Side-chain replacements in a nanobody designed against Cas2

The target is Cas2 from Acidithiobacillaceae, a CRISPR-associated endonuclease. The site is a mostly helical surface where a hydrophobic patch lies among charged side chains.

Target sequence: MSRLWMICYDINDSRRRRAIEQELQRYGDRVQKSVFECLLNPEQLRALRTNLLLFLDQEHDSIRYYPLCKRCQDKVCWQGIGNRPDTAEWHIM

Starting nanobody: QVQLQESGGGLVQAGGSLRLSCAASGSTFIIDAMGWYRQAPGKEREQVAGILITGRTRYADSVKGRFTISRDNDTVYLQMNSLKPEDTAVYYCAAASVDETNPNRNYYYWGQGTQVTVSS

Backbone model:
Amino acid sequence: MSRLWMICYDINDSRRRRAIEQELQRYGDRVQKSVFECLLNPEQLRALRTNLLLFLDQEHDSIRYYPLCKRCQDKVCWQGIGNRPDTAEWHIM
Amino acid sequence: QVQLQESGGGLVQAGGSLRLSCAASGSTFIIDAMGWYRQAPGKEREQVAGILITGRTRYADSVKGRFTISRDNDTVYLQMNSLKPEDTAVYYCAAASVDETNPNRNYYYWGQGTQVTVSS
Repeated sequence: MSRLWMICYDINDSRRRRAIEQELQRYGDRVQKSVFECLLNPEQLRALRTNLLLFLDQEHDSIRYYPLCKRCQDKVCWQGIGNRPDTAEWHIM
Repeated sequence: QVQLQESGGGLVQAGGSLRLSCAASGSTFIIDAMGWYRQAPGKEREQVAGILITGRTRYADSVKGRFTISRDNDTVYLQMNSLKPEDTAVYYCAAASVDETNPNRNYYYWGQGTQVTVSS
């Protein structure tokens, strides 16, 4: 059902970038300056992608969605500041 | 293949109003977003307003309170009130869809544009 998504973006305007970040914060956590980790089911992913159409400039901005399978989620490594991906909230439901 | 047909442009005096319309045809996908962009001579194309299939809207700061975007199925409208000479531009209808079959792909479509000229 739900899957962890690593969402990376390059947004060339500060107002659009702030708006896009506010949308992403509804679904997950910022883990790098331009990287979020979001736990999403297919309906939530479609809703996020649809909402971002309102803000993205197709000629100047980019965003990439990387799905992490369950096995890959458990193998995420980090160095420096950071934490394990947060997947616990959706298991309670 | 999606085709966008714009109408409603023209010449109007400052302070006047125009209503633009754009109908999409030929889509086999849900059209998730529709909107209007404009390009004045010597300037880059800018978003004027957008509307999602959910009804959520966004406006450029320069048109807030004067322009209203609305949508009926695959037809989008832009009501332009209190027009200023600075609004003179070619206005382009745009549509976008997220691909349900291939979730990593979006589709974008553009109309041919309609001229709006606001005389002072």

All structures here are computed predictions, and the outcomes are judged from their interfaces rather than measured. Numbering runs sequentially along each chain and follows no antibody scheme.

At the start, the binder's CDR2 covers target L54 and F55, while CDR1 and CDR3 meet over target L53 and reach target R46. CDR3 also runs along target R49, and the binder's framework D61 pairs with target R15. Each variant is built on and compared with the parent sequence, meaning the best design so far.

We begin with R58→N in CDR2, where the arginine rests on target L54 and F55. Given this replacement, the variant is expected to surpass the parent sequence in binding, and N58 is carried forward. Asparagine touches the same residues, so the contacts don't explain the gain. Shedding a positive charge near an arginine-rich surface may help.

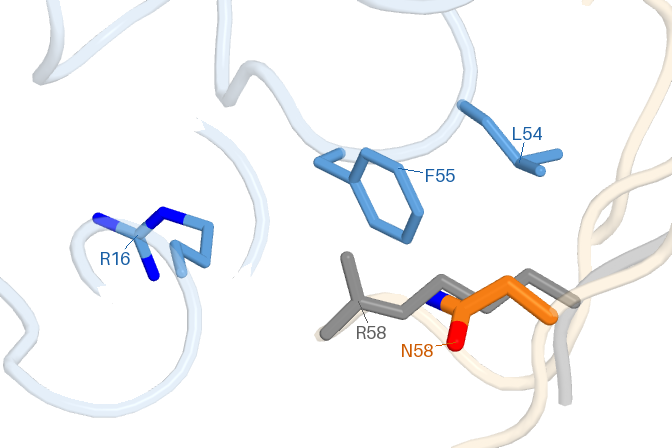
R58→N near target R16, L54 and F55, with the old side chain gray, the new one orange and target residues blue. Each close-up shows one of several predicted models, with close polar atoms joined by dashes; the discussion ignores those that don't recur across predictions.

In R56→H + N106→V, the CDR2 arginine being replaced forms a salt bridge with target E23, hydrogen-bonds to target N51 and lies across target L54 and F55, close to the like charge of target R26. Binder N106, in CDR3, touches target L53. My read is a probable large loss in affinity. The variant cannot be placed reliably on the target, and neither replacement can be singled out.

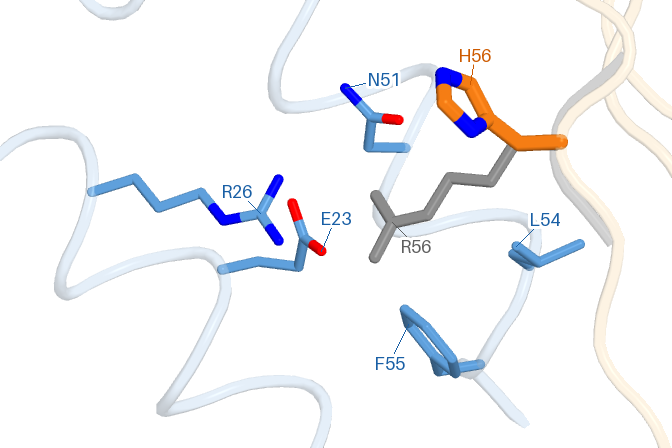
R56→H laid onto the parent's pose, with target E23, R26, N51, L54 and F55.

D32→E + N58→Y lengthens a CDR1 acid that pairs with target R46 and touches target T50, and puts a ring where asparagine meets target L54 and F55. The nanobody is now predicted to bind far less readily. No dependable arrangement emerges; extra bulk at either position could be responsible.

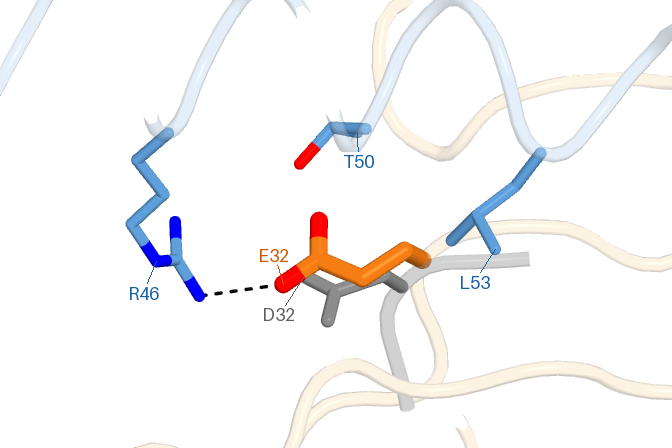
D32→E beside target R46, T50 and L53.

V98→E changes a CDR3 valine nestled against target R46, R49 and L53. Predicted binding worsens sharply, and the model finds no convincing fit. An acid looks attractive beside arginines, but this spot probably needs nonpolar contact with their stems and the leucine.

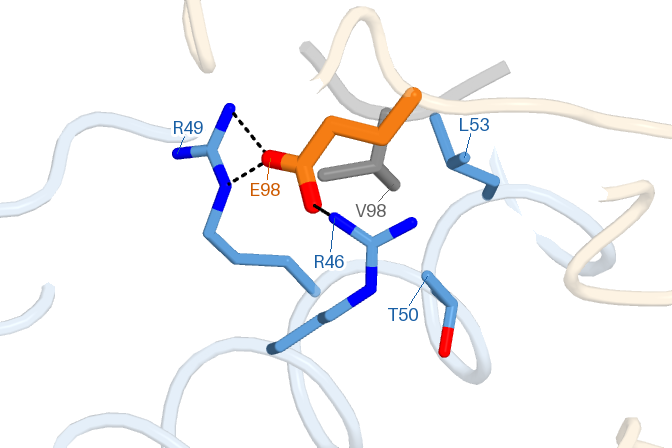
V98→E among target R46, R49, T50 and L53.

R56→Y + N58→K alters CDR2 residues that lie on target L54 and F55, the arginine also reaching target E23 and N51. This variant is expected to fall far short of the parent sequence. Both new side chains still cover the hydrophobic pair, but the salt bridge and hydrogen bond are gone. That loss is a plausible cause, though the lysine may contribute.

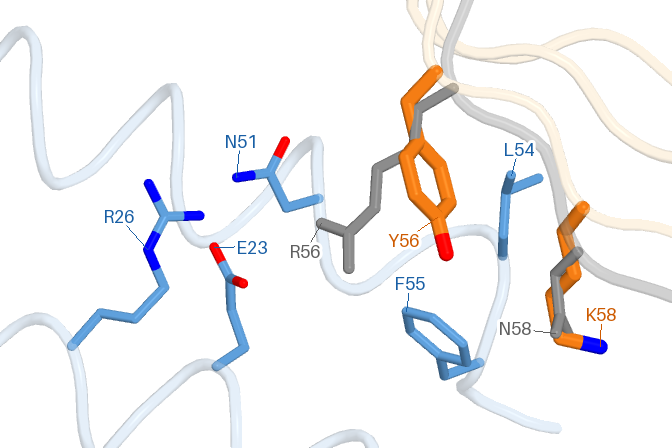
R56→Y + N58→K with target E23, R26, N51, L54 and F55.

A33→M + L52→Q replaces a CDR1 alanine on target L53 and a CDR2 leucine on target T50, N51 and L54. I read the prediction as a large drop in affinity. The nanobody sits differently: its M33 takes over the leucine's former partners, while its Q52 touches target A47 and hydrogen-bonds to target T50. Together the replacements seem incompatible with the original seating.

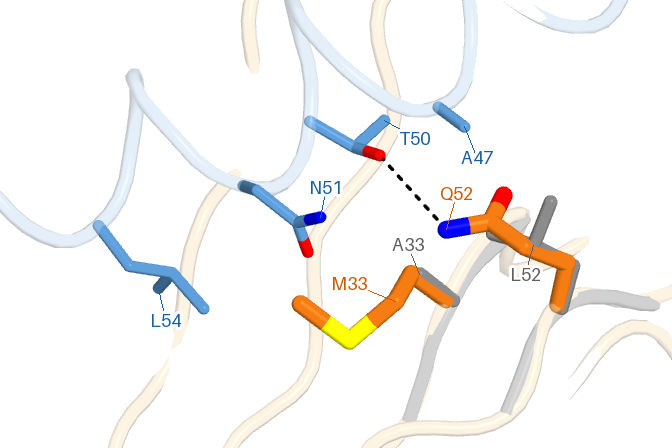
A33→M + L52→Q with target A47, T50, N51 and L54, the old binder laid onto the new pose.

R56→L changes only the arginine that links target E23 and N51 with the hydrophobic patch. The modelled nanobody now binds much less readily. Leucine retains just the contact with target L54, which suggests that a hydrophobic side chain cannot stand in for arginine's reach and polar tip.

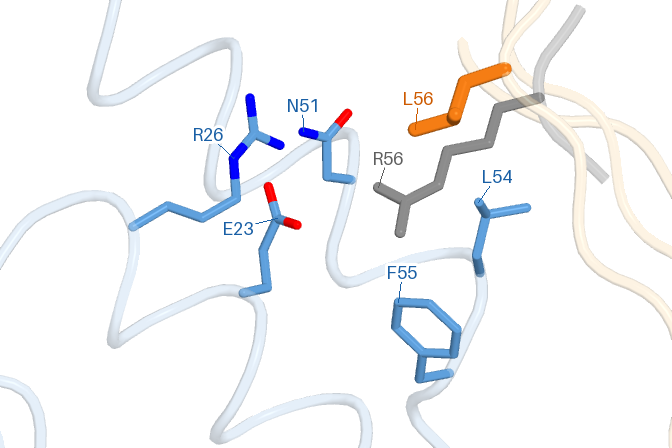
R56→L with target E23, R26, N51, L54 and F55.

D99→G removes a CDR3 side chain that only grazes target R49. Computed binding improves, and G99 joins N58 in the parent sequence. The glycine backbone hydrogen-bonds to target R49, although binder E100 stops leaning on target R46. Glycine's flexibility probably lets the loop settle into that bond.

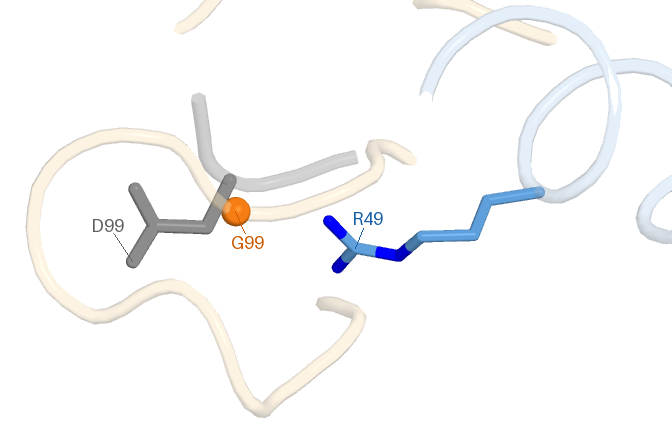
D99→G beside target R49.

V98→Q puts a neutral amide in place of the valine against target R46, R49 and L53. The variant is expected to fall short of the parent sequence. Glutamine stays against both arginines and hydrogen-bonds to target T50 and the backbone of target R46. However, it leaves target L53, and binder G99 loses its bond to target R49, losses that apparently outweigh the new bonds.

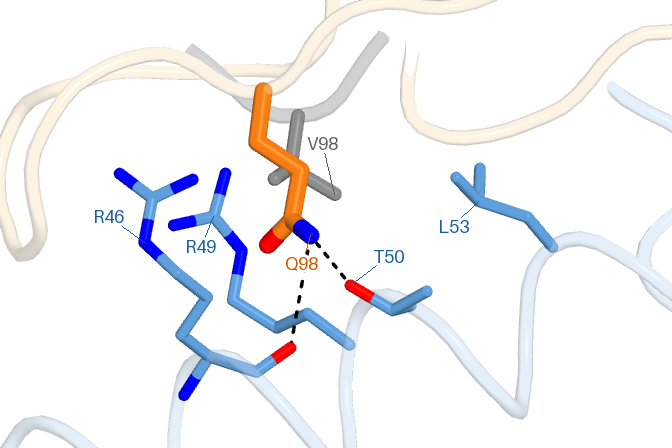
V98→Q among target R46, R49, T50 and L53.

L52→G strips away the CDR2 side chain covering target T50, N51 and L54. My read is a probable steep loss in affinity. Glycine hardly reaches the target and the nanobody shifts, so binder A33 and A96 leave target L53 and binder R56 loses its bond to target N51. The leucine seems to position its neighbours as well as making contact itself.

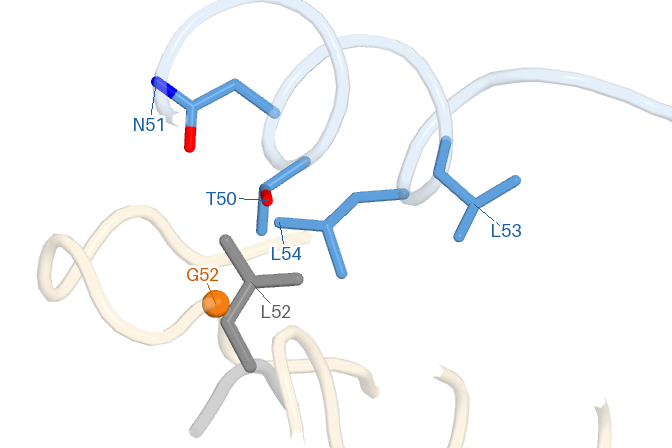
L52→G with target T50, N51, L53 and L54.

V98→P introduces proline where valine meets target R46, R49 and L53. The nanobody is predicted to bind far less readily, with no trustworthy placement. Proline is nonpolar, but it restricts the backbone and removes an amide hydrogen, either of which might distort CDR3.

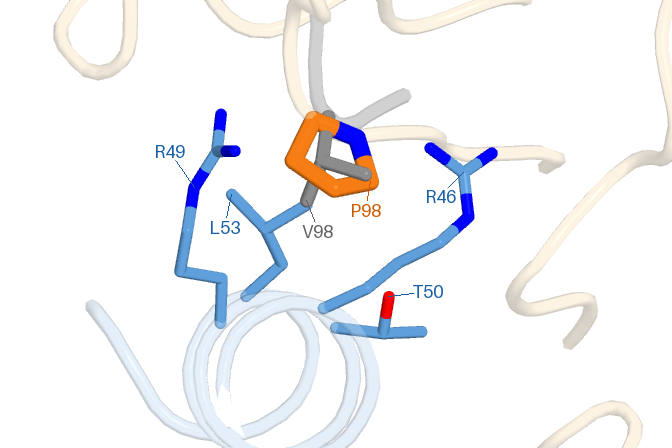
V98→P among target R46, R49, T50 and L53.

D32→Q + R56→Q neutralizes the binder's salt-bridge partners for target R46 and E23, respectively. Modelled binding worsens greatly, and the complex is too uncertain to interpret. Lost charge pairing is a reasonable guess, though I cannot divide the effect between the positions.

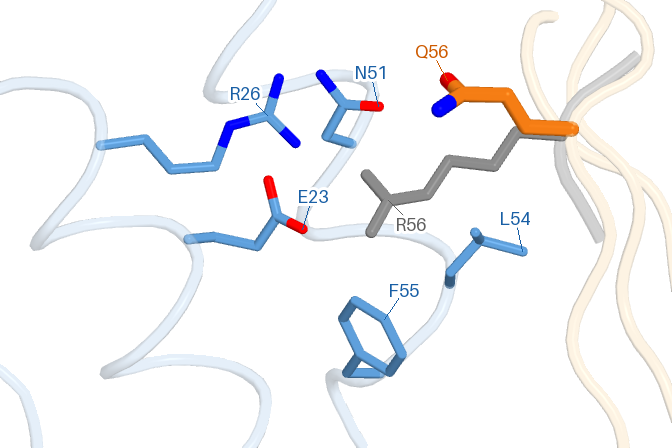
R56→Q laid onto the parent's pose, with target E23, R26, N51, L54 and F55.

R105→K keeps the charge of a CDR3 residue that only brushes target R49. This variant is expected to roughly equal the parent sequence, which keeps its arginine. The lysine hydrogen-bonds to target R49 through its backbone, so the choice between these side chains probably matters little.

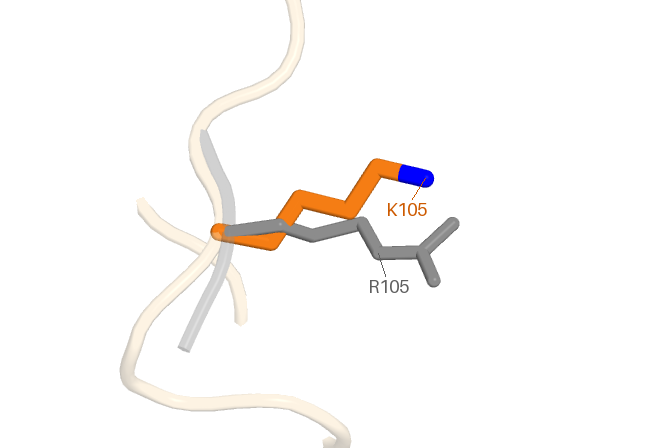
R105→K, with no target residue close enough to be drawn.

L52→F + V98→Y puts aromatic rings in place of the leucine on target T50, N51 and L54 and the valine on target R46, R49 and L53. I read this as a probable major loss in affinity. No reliable binding mode appears, perhaps because one or both rings are too large for these spaces.

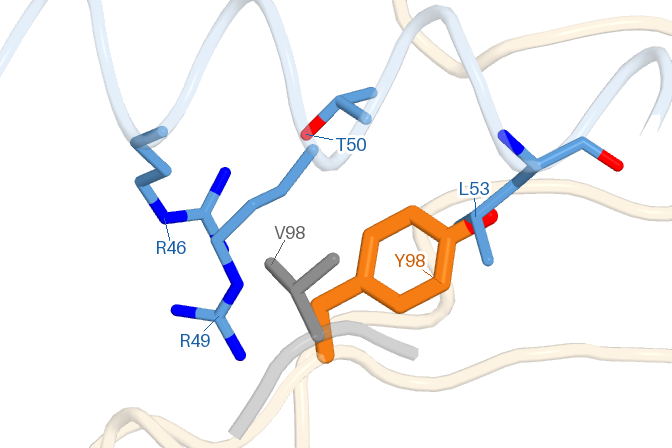
V98→Y laid onto the parent's pose, with target R46, R49, T50 and L53.

R56→K + G99→N replaces the arginine contacting target E23, N51 and L54 and the glycine bonded to target R49. The nanobody is computed to bind much less readily. Lysine keeps the salt bridge and the contact with target L54 but misses target N51, while asparagine keeps the backbone bond. Binder E100 returns to target R46, and binder V98 leaves target L53. Charge alone may be insufficient at position 56, but the CDR3 changes could also be responsible.

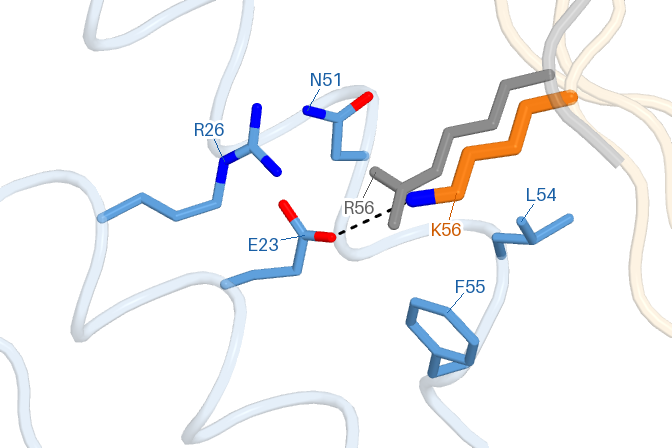
R56→K with target E23, R26, N51, L54 and F55.

G99→P stiffens the loop where its backbone bonds to target R49. Predicted binding worsens. Proline loses that bond and merely skims target R46 and R49. Hydrogen bonds appear elsewhere, from binder E44 to target H60, binder N58 to the backbone of target L54, and the backbone of binder V98 to target R46, but they apparently don't make up for the flexible glycine.

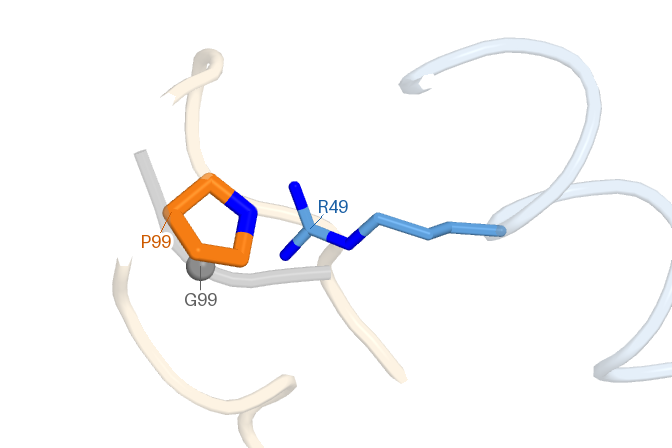
G99→P beside target R49.

V98→Q + P103→Q changes the valine on target R46, R49 and L53 along with a CDR3 proline whose backbone bonds to target R49. The variant is expected to bind less well than the parent sequence. Binder Q103 preserves the backbone bond, and binder Q98 stays against the arginines and hydrogen-bonds to target R49 and T50. Binder G99 switches its bond from target R49 to R46. As with V98→Q alone, giving up target L53 and disturbing the glycine are likely costs.

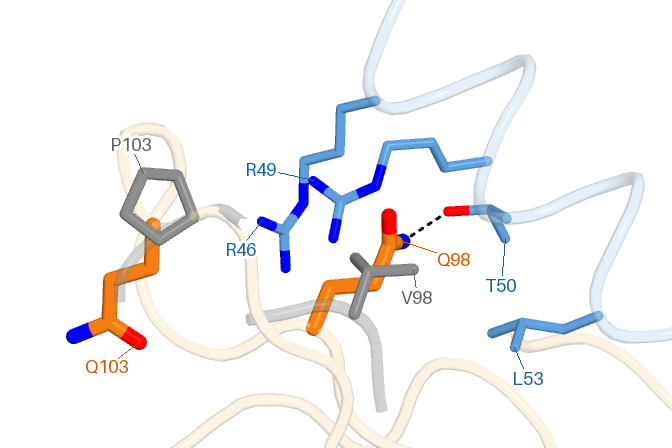
V98→Q + P103→Q with target R46, R49, T50 and L53.

A33→F + N106→Y is not the only way to place rings on separate loops: the variant here is R56→Y + N106→W. It replaces the arginine on target E23, N51 and L54 and an asparagine that bonds to target R49 and touches target L53. My read is a probable large loss in affinity. The placement is unresolved, and since every other variant lacking R56 also fares badly, this says little about tryptophan itself.

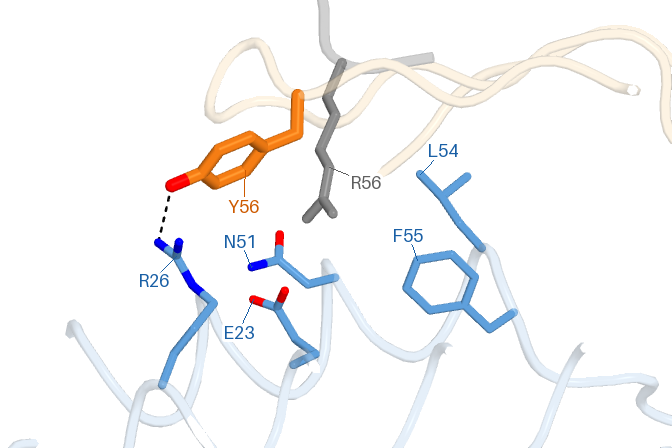
R56→Y laid onto the parent's pose, with target E23, R26, N51, L54 and F55.

A33→F + N106→Y enlarges CDR1 and CDR3 residues that touch target L53, the asparagine also bonding to target R49. The nanobody is now predicted to bind more readily, and both replacements are kept. Binder F33 spans target L53 and L54, while binder Y106 lies against target L53 and Q58 and hydrogen-bonds to that glutamine instead of target R49. Binder Y108 comes off target L53. Fuller coverage of the hydrophobic patch probably helps, though neither ring can take the credit alone.

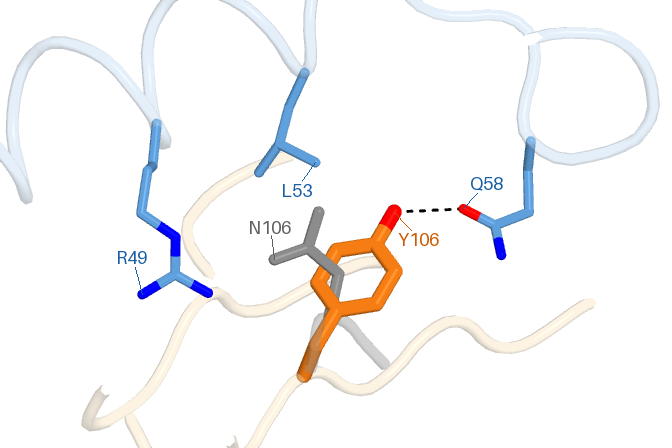
N106→Y with target R49, L53 and Q58.

The best design overall carries A33→F + R58→N + D99→G + N106→Y. It is predicted to bind far better than the starting nanobody, and its interface is modelled with confidence.

Final sequence: QVQLQESGGGLVQAGGSLRLSCAASGSTFIIDFMGWYRQAPGKEREQVAGILITGRTNYADSVKGRFTISRDNDTVYLQMNSLKPEDTAVYYCAAASVGETNPNRYYYYWGQGTQVTVSS

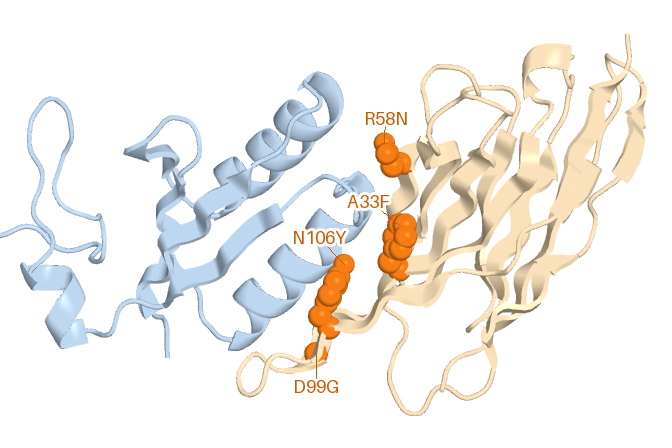
The final complex, with the target pale blue, the binder pale orange and the side chains that differ from the start as orange spheres.

The predictions favor a binder that covers target L53, L54 and F55 and pairs with the charges around them. The clearest evidence, from single replacements, is for binder L52, V98 and R56: a leucine that appears to seat CDR2, a compact nonpolar residue against target R46, R49 and L53, and an arginine reaching both target E23 and N51. They also favor asparagine over arginine at binder position 58, flexible glycine at 99, and phenylalanine at 33 together with tyrosine at 106. Binder D32 and D61 supply salt bridges to target R46 and R15, though neither is tested alone.

The predictions argue against removing the side chain at binder position 52, giving up arginine at 56, putting a polar or acidic residue at 98, and introducing proline at 98 or 99. On this modelled surface, extra hydrogen bonds are a poor trade when they cost hydrophobic contact or disturb the CDR3 backbone beside target R49.